The target, a GYD domain-containing protein from Bauldia sp.: MIFITQGRYTEHAMEGMLAKPEDRTPALNQLLERAGARLIDAYWTMGESDFLVIVEAENEHEWMKVLALTASTGGLCDLKTMVAISTADGKKAFEGAKALKESFHPAGED

The starting design, a 66-residue minibinder: MTRDEARDALRELGFDDEADELYDEVSEDVSEEELELFIIFAQAYLVAGESRDDALEAARRALDAS

Predicted starting complex, target first:
């Protein structure tokens, strides 16, 4: 399953990152591998959120473990998560919905 | 997690000195489960934007609490 999580860093975390700038993707990749998850992409963002990550995980339970553990450190806040599907899978979902709709008949039509 | 795996993980995170210390300390009864806990906390704190010193402190506390 694909999950998209946005969030913010606390002031404490931002101070630490400014003091020693580094790419923390290796730590993220290692942690995700423990949960059977894979990083699709990660971004710094501007505005209401500070970051956006796109991951593939088996299910919401596995992804929630990663979120709970990292949030428990106190460096993250305002986490928001969406479940996503590819545009190709979206087409398949609409094809399924169309087939389901076509199986319905108004009363008295037959 | 084996000692070799833990050392390699720490080196990839940029904790080379700590990786060597952990690998060379044969007198401590550190189980493979305890090594995994240490690495998990280091990873989680780094991912959350905490300083490297805070990440190591958290990992050491997790090891002592286990």
């Amino acid at each position: 399953m694909i999950f998209i999580t946005q969030g913010r860093y606390t002031e404490h975390a931002m101070e630490g990152m400014l003091a020693k700038p580094e790419d923390r993707t290796p730590a993220l990749n290692q942690l995700l591998e423990r949960a059977g998850a894979r990083l699709i992409d990660a971004y710094w963002t501007m505005g209401e959120s500070d970051f956006l990550v796109i991951v593939e995980a088996e299910n919401e339970h596995e992804w929630m473990k990663v979120l709970a553990l990292t949030a428990s450190t106190g460096g993250l806040c305002d986490l928001k998560t969406m479940v996503a599907i590819s545009t190709a899978d979206g087409k398949k979902a609409f094809e399924g919905a169309k087939a389901l709709k076509e199986s319905f008949h108004p009363a008295g039509e037959d | 997690m084996t000692r070799d795996e833990a050392r390699d993980a720490l080196r990839e995170l940029g904790f080379d000195d700590e990786a060597d210390e952990l690998y060379d300390e044969v007198s401590e009864d550190v189980s493979e489960e305890e090594l995994e806990l240490f690495i998990i906390f280091a990873q989680a704190y780094l991912v959350a934007g905490e300083s490297r010193d805070d990440a190591l402190e958290a990992a050491r506390r997790a090891l002592d609490a286990s």

The site was a largely helical surface of the target, where the nonpolar Ala27, Leu28, Leu31, Leu69 and Leu76 lay among polar residues such as Glu22, Arg24, Gln30, Arg34 and Thr73. The binder met it mainly with its third helix, helped by its first helix, a loop and the start of its fourth. No binder here was made or tested; all structures and binding effects were computed. Each round put a mutation into the reference, the best design up to that point.

Round 1 tried L46Y in the binder's third helix. Leu46 had rested against target Ala27, with its backbone hydrogen-bonded to Arg24. Predicted binding went up, and the variant became the reference. Tyr46 kept these contacts, lay against target Glu22 and Arg24, and hydrogen-bonded to Glu22. A ring tipped with a hydroxyl probably suited this polar edge, enough to outweigh contacts lost elsewhere with target Arg34 and Thr70.

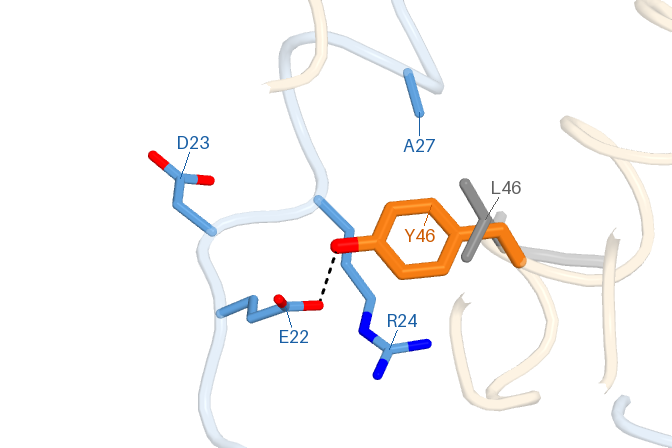
L46Y beside target Glu22, Arg24 and Ala27, with the old side chain gray, the new one orange and target residues blue. Dashes in these pictures mark polar contacts in a single prediction; a bond that most other predictions lack is treated as absent in the text.

Round 2 made L13V in the first helix, where Leu13 touched target Pro26, Ala27 and Gln30. The modelled complex was tighter, so this mutation was also carried forward. Val13 touched the same residues, while binder Glu36 regained a salt bridge to target Arg34 and binder Ile40 met that arginine again. The shorter side chain may have let the binder settle more comfortably.

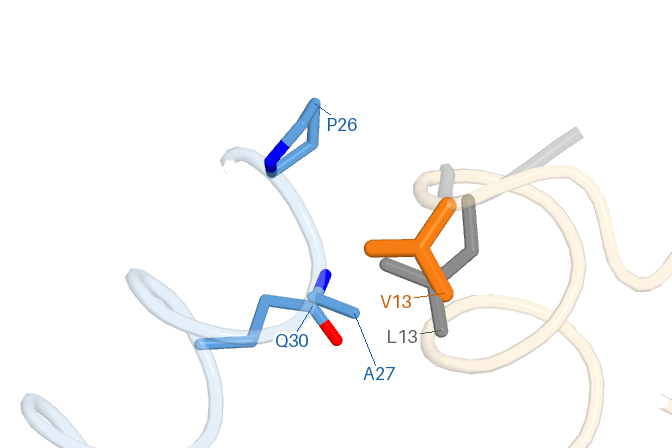
L13V with target Pro26, Ala27 and Gln30.

Round 3 tested S51A at a binder loop position with no lasting target contact. The change left predicted binding about the same and was not kept. Ala51 made no lasting contact either, so the interface apparently had little use for the hydroxyl.

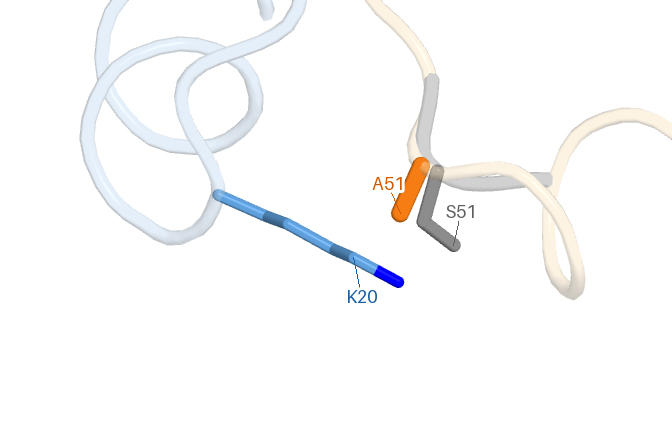
S51A with target Lys20.

Round 4 introduced V13Y, replacing the valine that sat against target Pro26, Ala27 and Gln30. The computed verdict was a greatly impaired binder, and Val13 stayed. Tyr13 held on to Ala27 alone, suggesting that the ring was too large to nestle against this stretch of target helix.

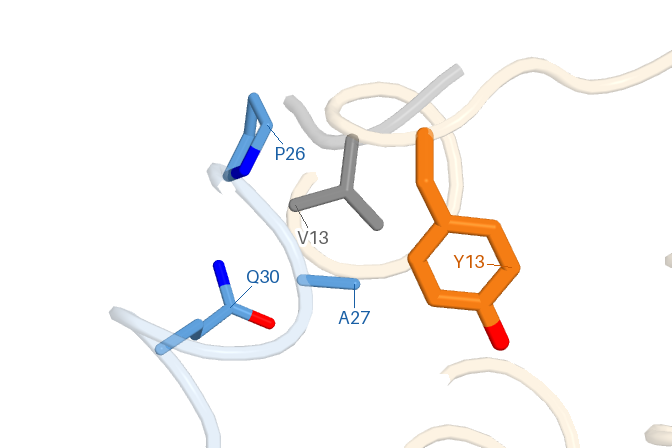
V13Y with target Pro26, Ala27 and Gln30.

Round 5 placed M1Y at the binder's N-terminus, where Met1 only grazed target Arg34. The mutation reduced predicted binding and was dropped. Tyr1 both leaned on Arg34 and hydrogen-bonded to it, so the contacts did not explain the loss. An added hydrogen bond is no guarantee of a better design.

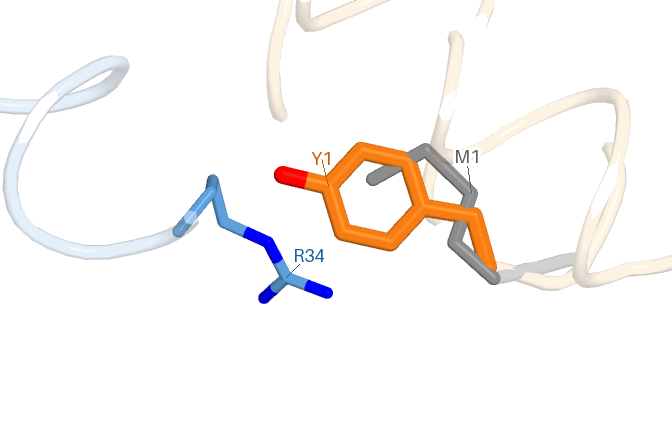
M1Y with target Arg34.

Round 6 tried R52F in the fourth helix, where Arg52 formed a salt bridge with target Glu22. Predicted binding went down, and the arginine stayed. Phe52 found no stable partner, and the bridge from binder Glu36 to target Arg34 also vanished. An uncharged ring probably had little to offer in place of the ion pair.

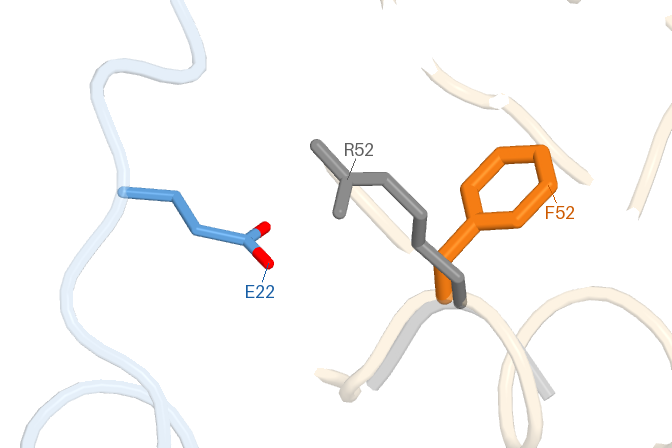
R52F with target Glu22.

Round 7 made V47Y in the third helix, where Val47 touched target Ala27 and Leu28. The modelled complex was about as tight as before, and the reference stood. Tyr47 reached target Tyr9, Arg24 and Leu28 and hydrogen-bonded to Tyr9. However, it left Ala27, and the backbone bond from binder Gly49 to target Arg24 was lost, so gains and losses may have cancelled.

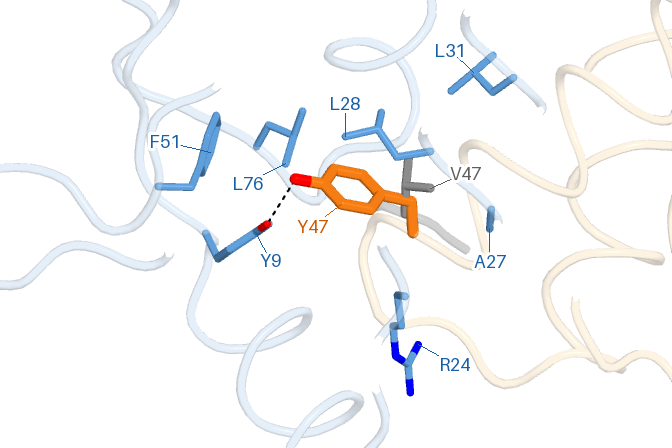
V47Y among target Tyr9, Arg24, Ala27, Leu28, Leu31, Phe51 and Leu76.

Round 8 tested Y45N on the same helix, where Tyr45 lay against target Thr73. The swap made no real difference to predicted binding and was not adopted. Asn45 still touched Thr73, which suggested that this contact did not require an aromatic ring.

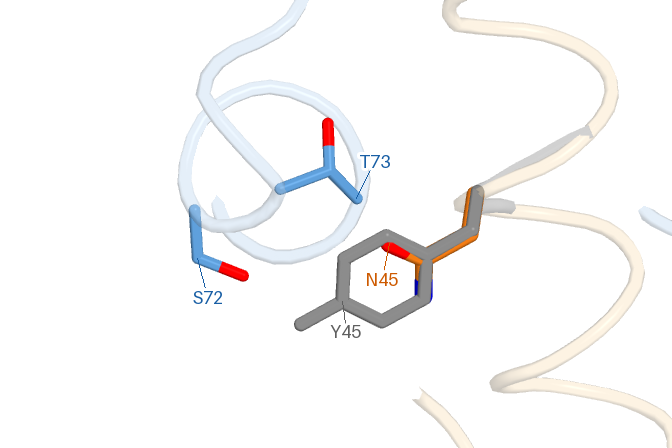
Y45N with target Ser72 and Thr73.

Round 9 introduced A44V at the neighboring position, where Ala44 faced target Leu69. The result was a far poorer binder by prediction, and it was discarded. Val44 touched target Leu31 and Thr70 as well as Leu69, but binder Phe41 lost Leu69, and binder Ala9 and Glu12 lost their hydrogen bonds to target Gln30. The branched side chain probably acted as a wedge in a closely fitted spot.

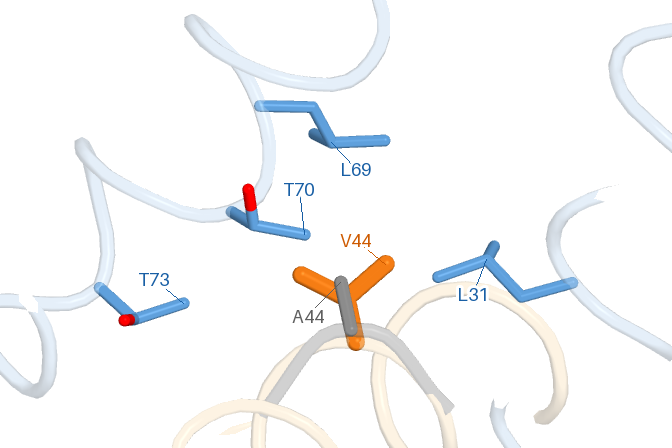
A44V with target Leu31, Leu69, Thr70 and Thr73.

Round 10 placed A48Y at the end of the third helix, where Ala48 nestled against target Thr73 and Leu76. It sharply reduced predicted binding and was rejected. The variant could not be placed reliably on the target, so its contacts were unknown. A space suited to a methyl group plausibly had no room for a ring.

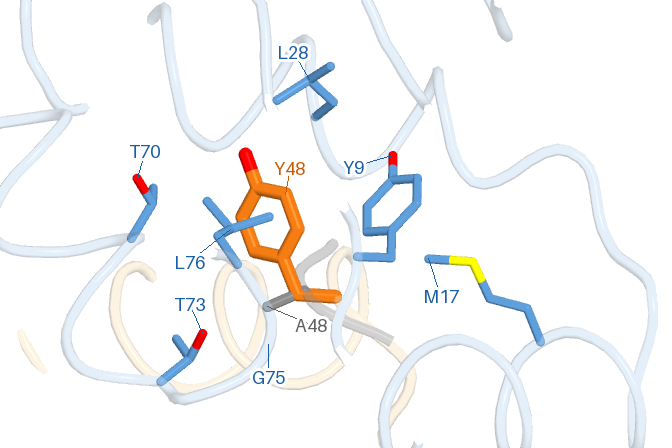
A48Y among target Tyr9, Met17, Leu28, Thr70, Thr73, Gly75 and Leu76.

Round 11 tried A48P, again replacing the alanine beside target Thr73 and Leu76. Predicted binding fell steeply, and Ala48 remained. No trustworthy binding arrangement emerged here either. Proline lacks the amide hydrogen that a helix uses and restricts the backbone, so it may have distorted this end of the helix.

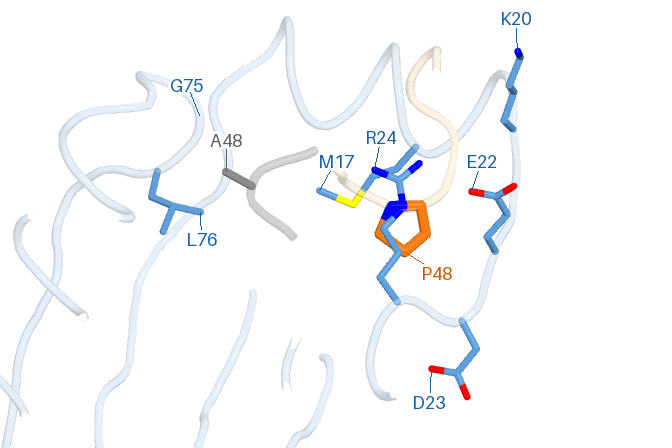
A48P laid onto the reference's pose, with target Met17, Lys20, Glu22, Arg24, Gly75 and Leu76.

Round 12 made V13F, returning to the valine against target Pro26, Ala27 and Gln30. The modelled complex was weaker, and the valine was retained. Phe13 kept these neighbors, but binder Ala9 lost its backbone bond to target Gln30 and binder Ile40 parted from target Arg34. With valine ahead of leucine and both aromatics behind valine, the position seemed to favor a compact side chain.

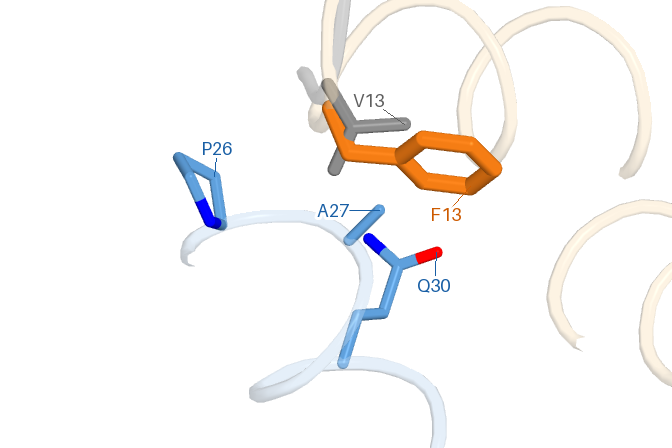
V13F with target Pro26, Ala27 and Gln30.

Round 13 tested I39K in the third helix, where Ile39 just brushed target Arg34. The change severely impaired predicted binding and was set aside. Lys39 put its positive charge next to that arginine, while the binder's first helix lost its hydrogen bonds to target Gln30 and its contact with Pro26. Repulsion between the like charges probably shifted the binder.

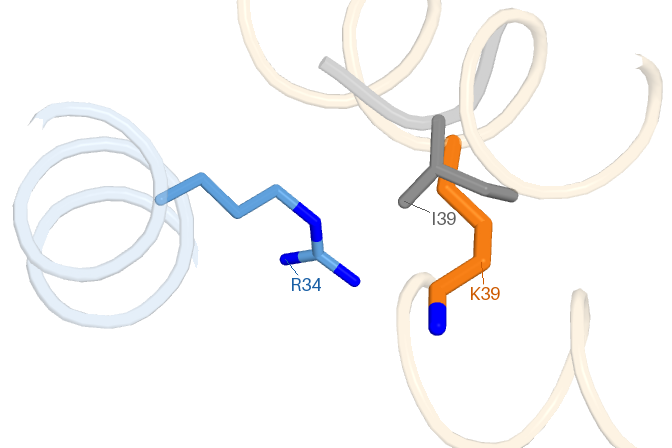
I39K with target Arg34.

Round 14 introduced A48R at the alanine touching target Thr73 and Leu76. The computed verdict was an impaired binder, which was not kept. Arg48 hydrogen-bonded to target Thr73, including its backbone, and touched Gly75, but it left Leu76, and binder Ala44 lost target Leu69. A flexible chain could perhaps bend away where tyrosine could not, yet still fitted less well than alanine.

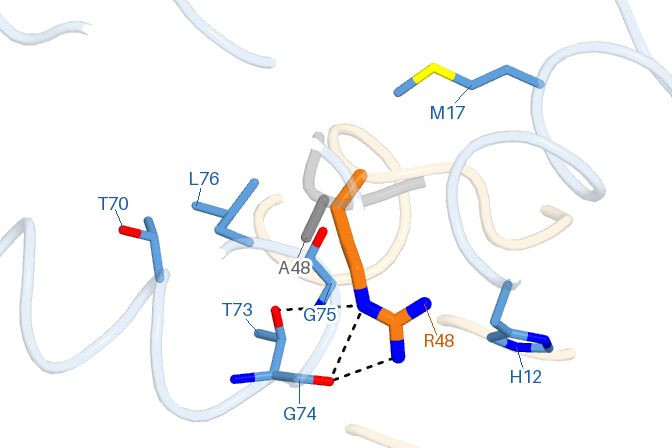
A48R among target His12, Met17, Thr70, Thr73, Gly75 and Leu76.

Round 15 placed Q43L in the middle of the third helix, where Gln43 hydrogen-bonded to target Gln30 and the backbone of Leu31. The mutation greatly boosted predicted binding, and the variant became the reference. Leu43 sat against target Ala27, Gln30 and Leu31, giving up the glutamine's hydrogen bonds, and binder Glu12 also lost its bond to Gln30. Burying an amide costs it its bonds to water, so covering this largely nonpolar patch with leucine was probably the better trade.

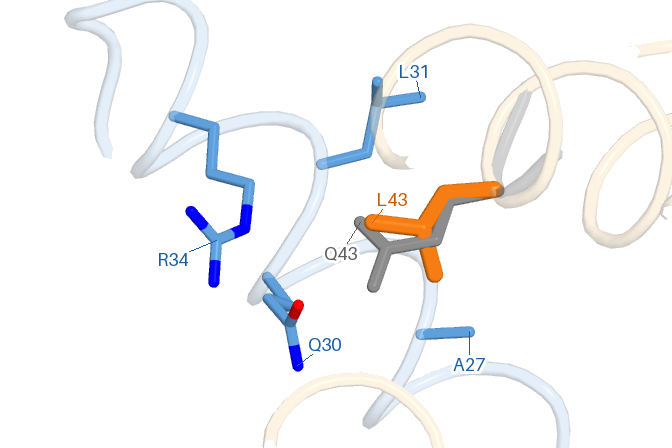
Q43L with target Ala27, Gln30, Leu31 and Arg34.

Round 16 tried Y45M, replacing the tyrosine against target Thr73. Predicted binding went down, and Tyr45 stayed. Met45 still touched Thr73, and binder Met1 gained contact with target Arg34, so the contacts offered no explanation. Since asparagine had been tolerated here in the earlier reference, losing the ring was unlikely to be the whole cause.

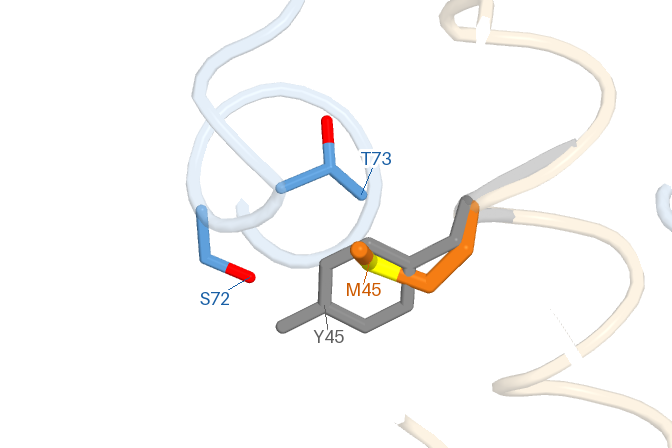
Y45M with target Ser72 and Thr73.

The best design overall carried L13V+Q43L+L46Y and was predicted to bind far better than the start, with a confidently modelled interface. Its sequence: MTRDEARDALREVGFDDEADELYDEVSEDVSEEELELFIIFALAYYVAGESRDDALEAARRALDAS

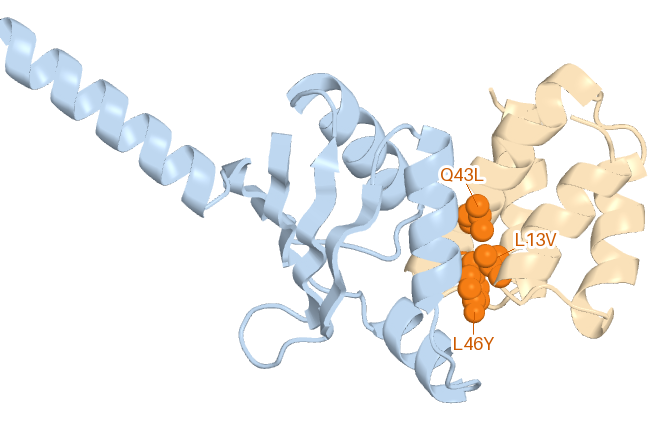
The final complex, with the target pale blue, the binder pale orange and the side chains that differ from the start as orange spheres.

For this target, the predictions favored a binder whose third helix carried the interface with closely fitted nonpolar side chains. They favored leucine at binder position 43 over target Ala27 and Leu31, alanine at 44 against Leu69, and alanine at 48 against Thr73 and Leu76, supported by a compact valine at 13 in the first helix. At the polar edge they favored tyrosine at 46 and arginine at 52, both engaging target Glu22. Binder position 47 accepted valine or tyrosine, 45 tyrosine or asparagine, and 51 serine or alanine.

The predictions argued against extra bulk at binder positions 13, 44 and 48, proline at 48, and a positive charge at 39 beside target Arg34. They also disfavored phenylalanine at 52, tyrosine at 1 and methionine at 45. Throughout, a good fit appeared to matter more than simply adding contacts or hydrogen bonds.